The target was a phage transcriptional regulator of the ArpU family, possibly a single domain of it.

Target sequence: MVRATRYFSPIDHDKTIENAKEVLGNYWHHKRLAQRTKIVLRSPVMDGMPKSPSYGNKAEDKLVSHADELYYIACCEGAIESIENEDYRIILVESYLTPKTTRKSSLQLAAHLHVDRTTLWRQTQEALYAFAEICPLVKLDATSVQQ

Starting minibinder sequence: SDRDRDRDRDRDRSRTIKFFRKFFRKNPKEFRKILEARDAEAFMDAIDKIMKKKKVKKEDRLDFGMNAVKAYFAEFGVPPDLFREMVILVVLRV

Modelled complex:
Amino acid sequence: MVRATRYFSPIDHDKTIENAKEVLGNYWHHKRLAQRTKIVLRSPVMDGMPKSPSYGNKAEDKLVSHADELYYIACCEGAIESIENEDYRIILVESYLTPKTTRKSSLQLAAHLHVDRTTLWRQTQEALYAFAEICPLVKLDATSVQQ
Amino acid sequence: SDRDRDRDRDRDRSRTIKFFRKFFRKNPKEFRKILEARDAEAFMDAIDKIMKKKKVKKEDRLDFGMNAVKAYFAEFGVPPDLFREMVILVVLRV
Repeated sequence: MVRATRYFSPIDHDKTIENAKEVLGNYWHHKRLAQRTKIVLRSPVMDGMPKSPSYGNKAEDKLVSHADELYYIACCEGAIESIENEDYRIILVESYLTPKTTRKSSLQLAAHLHVDRTTLWRQTQEALYAFAEICPLVKLDATSVQQ
Repeated sequence: SDRDRDRDRDRDRSRTIKFFRKFFRKNPKEFRKILEARDAEAFMDAIDKIMKKKKVKKEDRLDFGMNAVKAYFAEFGVPPDLFREMVILVVLRV
């Protein structure tokens, strides 16, 4: 009988990885929104210009939205930083946090890490799962058995 | 070059976050108490004192305050509602 050294739970590993990909795939959307709002918040127009005749809740909504954007970014970056494996951190930073215009191709990244592309693919899946276990934005599906 | 200035800003951000994480670790009782009480005003009062002590330039205060919030989140896992309040106070009091 093969001894199982893993958690008992029938975790949907592939779905968990897909959820992590979705969270990290939205990172740049939130980062660009945060940069946009930061420019507006620093503007002299914010400090001295009359506000829209709309009720002041609109200004509060922008600030709340900005805070939520920053929270999303902080969760992604903090979870990646907390991963012990340095190669996993490099893979996730390059694949998701680096701008698409300067991002290494999978071939370039495999070469950088001195691995073949099959090994890079496997390590990427492992890195995404490690991210999912730490990031509060990623829901861990299929852990209902221990509930 | 604009890319070099962006890299310098990222490096300065990393330094500020390291500073605050170390600062919070040295004062864990105070900042754990702030977290448990959800006291975003007390947090901001503490950050204001640090800004004054370090003579943080007015144009740098927003980034400095936001990096403090990020470092606090990294050390204590701040709930989203408190995180939001802290961000709002940084913007309003900078």

All structures and binding effects here are model predictions and may differ from what experiments would show.

Round 1 combined Ile17Arg, in the binder's first helix, with Lys70Ile, in its fourth. Ile17 had no steady target contact, while Lys70 formed a salt bridge with target Glu77. The predicted effect on binding, judged against the starting design, was an improvement. Arg17 took over the salt bridge to Glu77, and Ile70 grazed target Ala74. The pair may have kept the acid satisfied while placing a nonpolar side chain near a nonpolar surface, though neither change was isolated. This variant became the current lead.

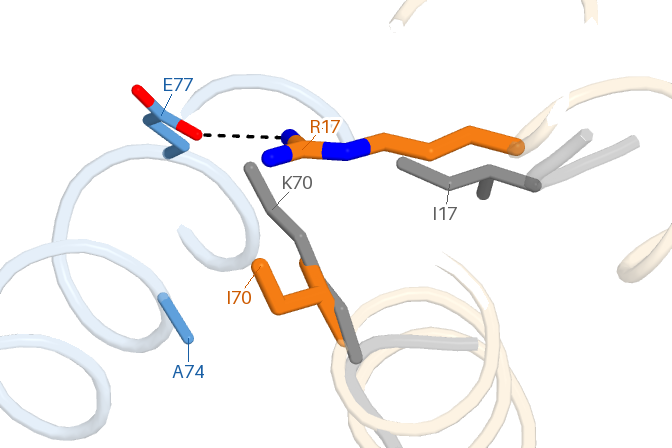
Lys70Ile and Ile17Arg near target Ala74 and Glu77, with old side chains in gray, new ones in orange and target residues in blue. Only one of the repeated predictions is pictured each time, with dashes for its possible hydrogen bonds; the description keeps to bonds found in a majority of the models.

Round 2 tested Phe20Leu, at a first-helix position with no lasting target contact. The variant was predicted to bind far more avidly than the current lead, and replaced it. Leu20 made no steady contact either, but the pose shifted. Binder Ile70 settled against target Ala74 and Glu77, and binder Phe73 left target Tyr71 and gained Gly78, while binder Leu62 and Asp63 lost target Arg42. The benefit was presumably indirect, perhaps because the smaller side chain changed how the binder's helices packed together.

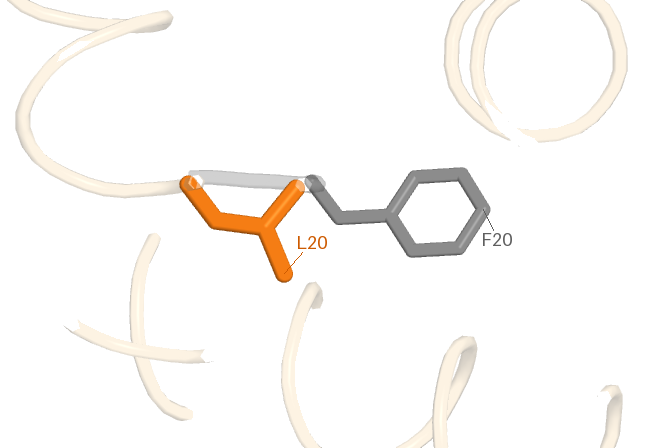
Phe20Leu, with no target residue close enough to be drawn.

Round 3 paired Arg21Asp in the first helix with Phe73Lys in the fourth. Arg21 formed a salt bridge with target Glu81, and Phe73 rested against target Gly78, Ile134 and Pro136. Per the model, the pair probably impaired recognition severely, and it was discarded. The binder could no longer be placed with confidence. Facing an acid with another acid and putting a charge on a nonpolar patch were both plausible causes.

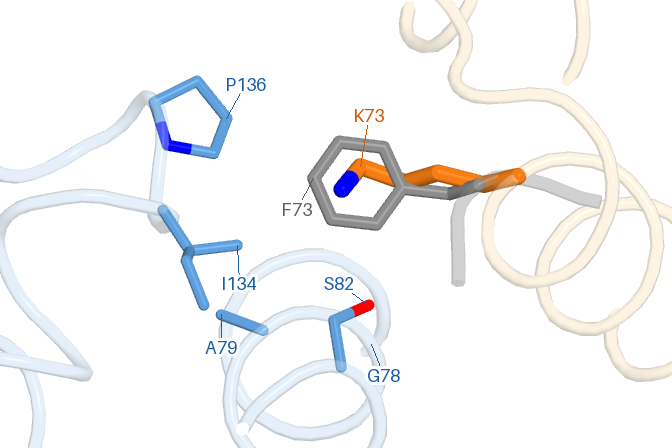
Phe73Lys with target Gly78, Ala79, Ser82, Ile134 and Pro136.

Round 4 introduced Arg13Asn in the first helix, where the arginine lay near the like-charged target Lys31. The variant performed worse than the current lead in the prediction and was dropped. Asn13 held no steady contact, and the pose moved: binder Ile70 lost target Ala74 and Glu77, and Phe73 slid from Gly78 toward Tyr71, Ala74 and Cys75. Removing an apparent repulsion thus brought no net benefit, possibly because the arginine also added positive charge near target Glu77.

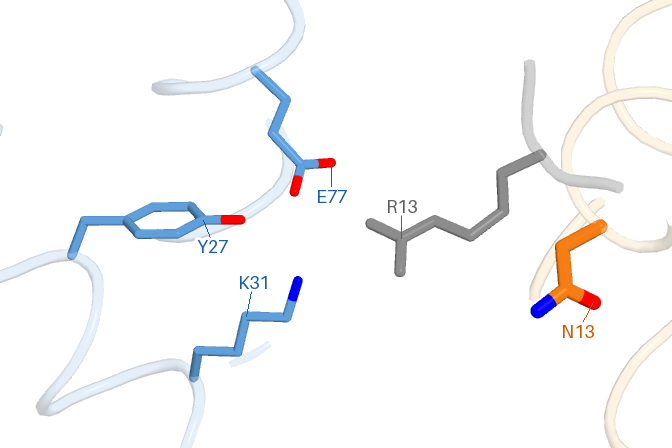
Arg13Asn with target Tyr27, Lys31 and Glu77.

Round 5 examined Arg17Tyr. In the current lead, Arg17 formed salt bridges with both Glu77 and Glu81 of the target. The computed effect on binding was a reduction, so arginine was retained. Tyr17 offered only a hydrogen bond to Glu81, and in the shifted pose Phe73 again moved toward target Tyr71, losing Gly78 and Ile134. A neutral hydroxyl was probably a poor replacement for a positive group spanning two carboxylates.

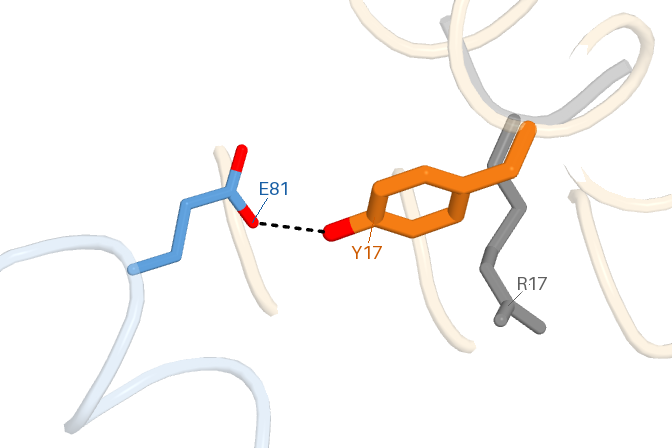
Arg17Tyr with target Glu81, the old binder laid onto the new pose.

Round 6 made the substitution Val87Leu in the fifth helix, where the valine nestled against target Ala67, Leu70 and Tyr71. The variant was expected to bind less avidly than the current lead and was not kept. Leu87 retained only Tyr71. Since both side chains are hydrophobic, the compact shape of valine was the likely advantage.

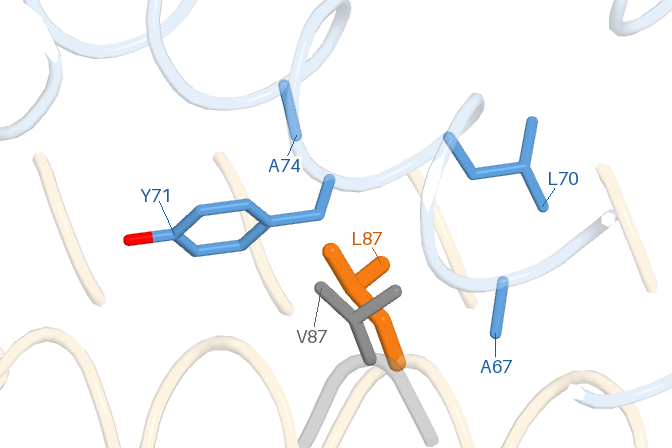
Val87Leu with target Ala67, Leu70, Tyr71 and Ala74.

Round 7 tested Phe83Lys, also in the fifth helix. The ring of Phe83 lay against target Tyr71, Ala74 and Cys75. According to the model, the substitution probably weakened recognition greatly, and it was rejected. Lys83 touched only Tyr71. The likely cost was bringing a charged amine into a largely nonpolar site with no salt-bridge partner.

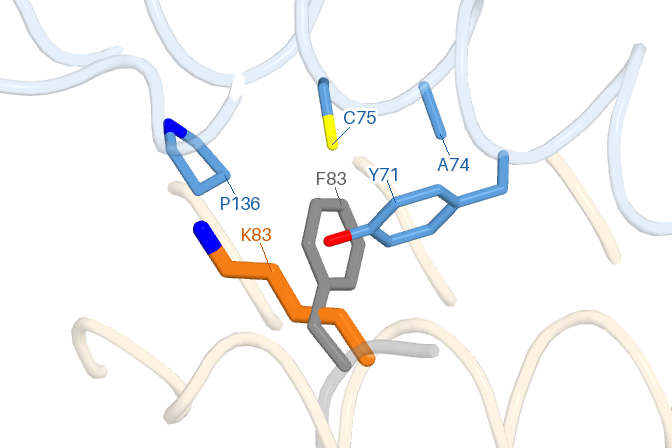
Phe83Lys with target Tyr71, Ala74, Cys75 and Pro136.

Round 8 combined Asp63Lys and Ile70Tyr in the fourth helix. Asp63 formed a salt bridge with target Lys38, and Ile70 contacted target Ala74 and Glu77. Against the target, the modelled variant performed far worse than the current lead and was set aside. The binder adopted a different pose, with Lys63 making no steady contact and Tyr70 lying on target Leu70 and Ala74. Charge reversal opposite Lys38, the added bulk of tyrosine, or both could have been responsible.

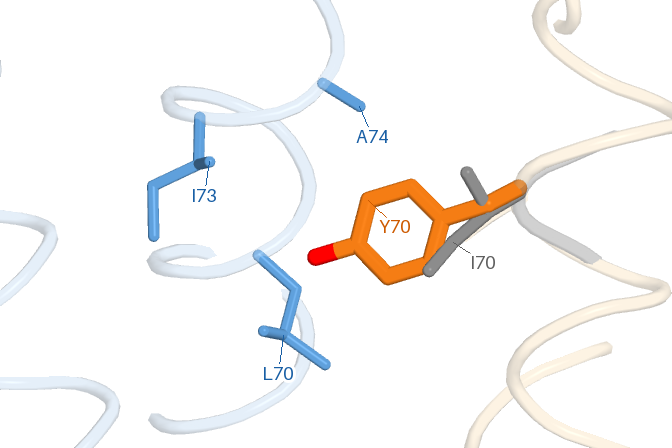
Ile70Tyr with target Leu70, Ile73 and Ala74, the old binder laid onto the new pose.

Round 9 paired Arg13Val with Val87Asp, replacing the arginine near target Lys31 and the valine on target Ala67, Leu70 and Tyr71. The predicted effect on binding was a large reduction, and neither was carried forward. Val13 had no stable contact, while Asp87 hydrogen-bonded to target His66 and still touched Ala67 and Leu70. The pose shifted, pulling Phe73 off target Gly78 and Ile134. A carboxylate among nonpolar residues may have cost more than its hydrogen bond returned, but its share could not be separated from the loss of Arg13.

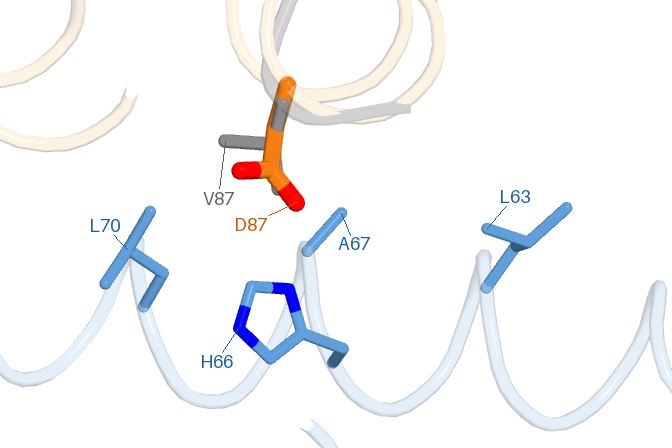
Val87Asp with target Leu63, His66, Ala67 and Leu70, the old binder laid onto the new pose.

Round 10 introduced Met66Ile in the fourth helix, where the methionine leaned on target Leu70. The variant was predicted to bind less avidly than the current lead, so methionine stayed. Ile66 still reached Leu70, but the binder moved, with Ile70 losing target Glu77 and Phe73 losing Gly78 and Ile134. The stiffer, branched side chain may have been unable to make the same contact without displacing its helix.

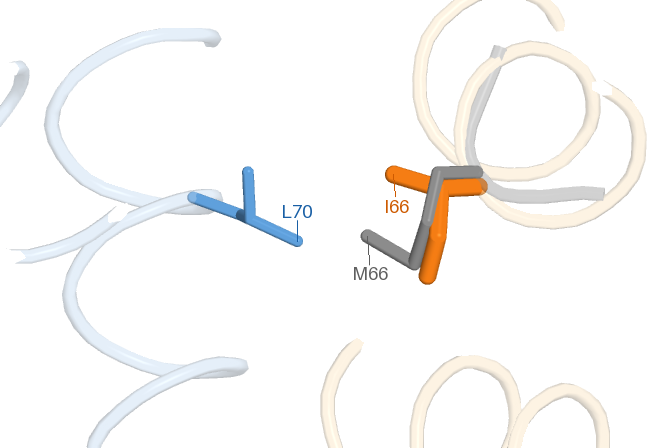
Met66Ile with target Leu70, the old binder laid onto the new pose.

Round 11 tested Arg3Phe near the start of the first helix, where the arginine only brushed Thr102 in a target loop. Per the model, this probably impaired recognition severely, and it was not adopted. Phe3 brushed Thr102 just as lightly, yet the pose shifted. Binder Leu62 and Asp63 returned to target Arg42, and Phe73 traded Gly78 and Ile134 for Tyr71. The local contacts did not explain the change.

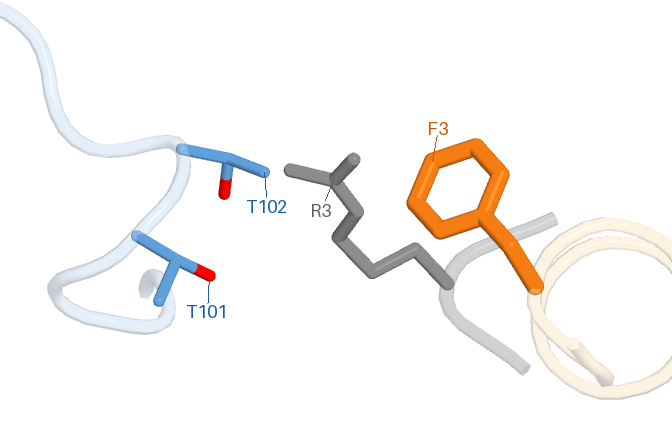
Arg3Phe with target Thr101 and Thr102.

Round 12 made the single substitution Phe73Glu, replacing the ring that sat on target Gly78, Ile134 and Pro136. The variant performed far worse than the current lead in the model and was discarded. As in round 3, no reliable binding arrangement emerged. This time position 73 was isolated, suggesting that the patch needed a hydrophobic partner and could not accommodate a charge.

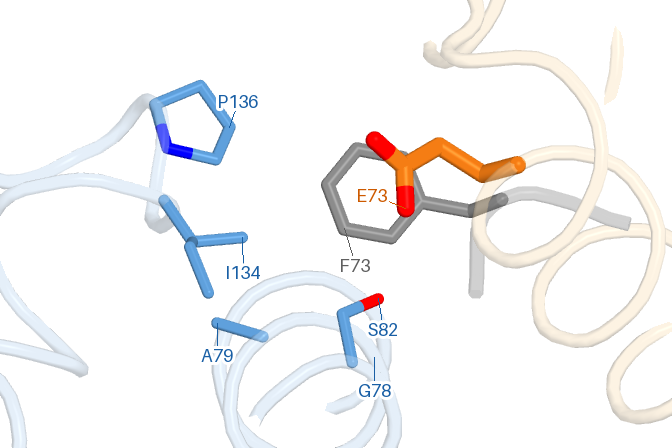
Phe73Glu with target Gly78, Ala79, Ser82, Ile134 and Pro136.

Round 13 examined Arg3Glu, reversing the charge of the residue that skimmed target Thr102. The computed effect on binding was a large reduction, and Arg3 was retained. Glu3 kept the same faint contact, while Phe73 again left target Gly78 and Ile134 for the surface around Tyr71. As two dissimilar replacements produced similar shifts, this lead's pose may simply have been easy to disturb.

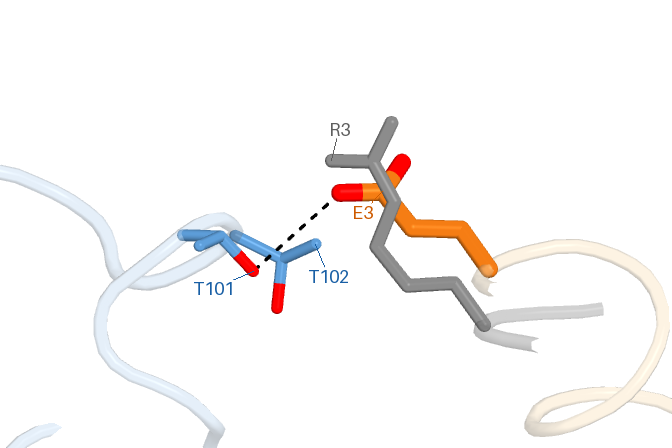
Arg3Glu with target Thr101 and Thr102.

Round 14 tested Phe83Leu, at the position contacting target Tyr71, Ala74 and Cys75. The variant was predicted to bind far more avidly than the current lead and took its place. Leu83 touched only Tyr71, but binder Phe73 gained target Cys75 and Ala79. The smaller residue probably made room for Phe73 to seat more fully. Lysine had kept the same lone contact in round 7, which suggested that staying nonpolar mattered more here than reaching Ala74 and Cys75.

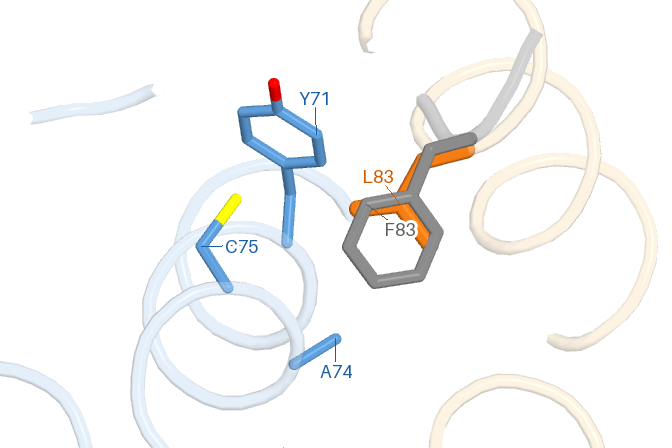
Phe83Leu with target Tyr71, Ala74 and Cys75.

Round 15 introduced Val87Gln, where the valine still lay against target Ala67, Leu70 and Tyr71. The model indicated that this probably impaired recognition, and valine was kept. Gln87 held Leu70 and Tyr71 but lost Ala67. Elsewhere, binder Met66 gained target Ile73 and Ala74, and binder Leu62 lost target Lys38. A longer, polar side chain apparently fitted poorly, consistent with the site preferring a compact hydrophobic residue.

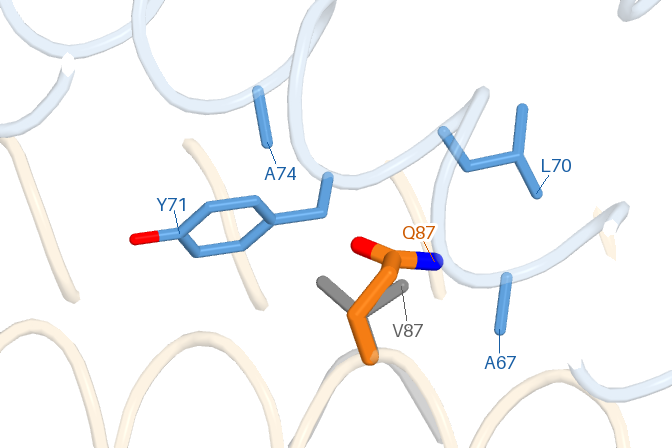
Val87Gln with target Ala67, Leu70, Tyr71 and Ala74.

Round 16 tested Asp6Gly in the first helix, where the aspartate had no persistent target contact. The variant was predicted to perform on par with the current lead, which remained in place. Gly6 made no steady contact either, so this side chain probably contributed little to the interface.

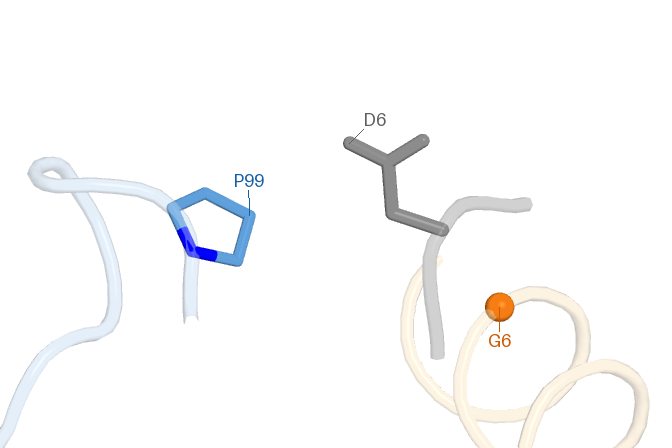
Asp6Gly with target Pro99.

Round 17 applied Arg3Phe to the lead carrying Leu83, in which Arg3 rested against target Thr102. The predicted effect on binding was neutral, and the substitution was not adopted. Phe3 contacted both Thr101 and Thr102 without evident benefit. The contrast with round 11 suggested that Leu83 had made the pose less sensitive to this peripheral change.

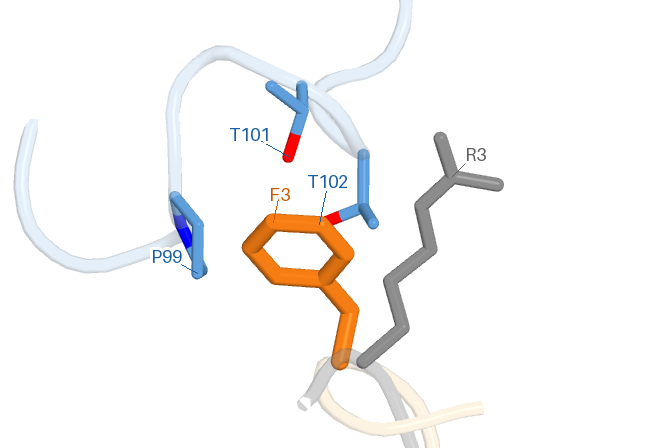
Arg3Phe with target Pro99, Thr101 and Thr102.

The best design overall came from round 14 and carried Ile17Arg, Phe20Leu, Lys70Ile and Phe83Leu. It was predicted to bind far better than the starting design, with a confidently modelled interface.

Final sequence: SDRDRDRDRDRDRSRTRKFLRKFFRKNPKEFRKILEARDAEAFMDAIDKIMKKKKVKKEDRLDFGMNAVIAYFAEFGVPPDLLREMVILVVLRV

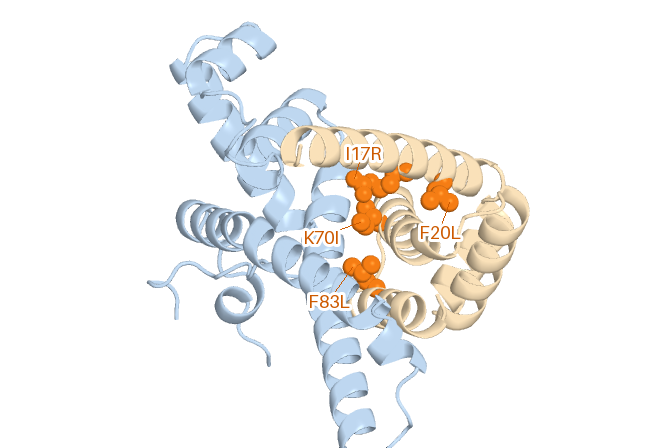
The whole final complex, with the target in pale blue, the binder in pale orange and side chains that differ from the start as orange spheres.

The predictions favored a binder that covered the target's nonpolar helical surface with closely fitted hydrophobic side chains. Binder Phe73 was central, contacting target Cys75, Gly78, Ala79, Ile134 and Pro136. Around it, the preferred binder residues were leucine at 83 against target Tyr71, compact valine at 87 against Ala67, Leu70 and Tyr71, flexible methionine at 66 against Leu70, and isoleucine at 70 against Ala74, although the last was never varied alone. Leucine was also favored over phenylalanine at binder position 20, away from direct contact.

Around this core, the predictions favored complementary charges. Binder Arg13, Arg17 and Arg21 engaged target Glu77 and Glu81, binder Asp63 paired with target Lys38, and binder Arg84 paired with target Asp68. Of these, only Arg13 and Arg17 were tested individually. The changes to avoid, on this computed evidence, were charges at binder positions 73 and 83, longer or polar residues at 87, loss of those two arginines, and substitutions that drew Phe73 away from target Gly78 and Ile134.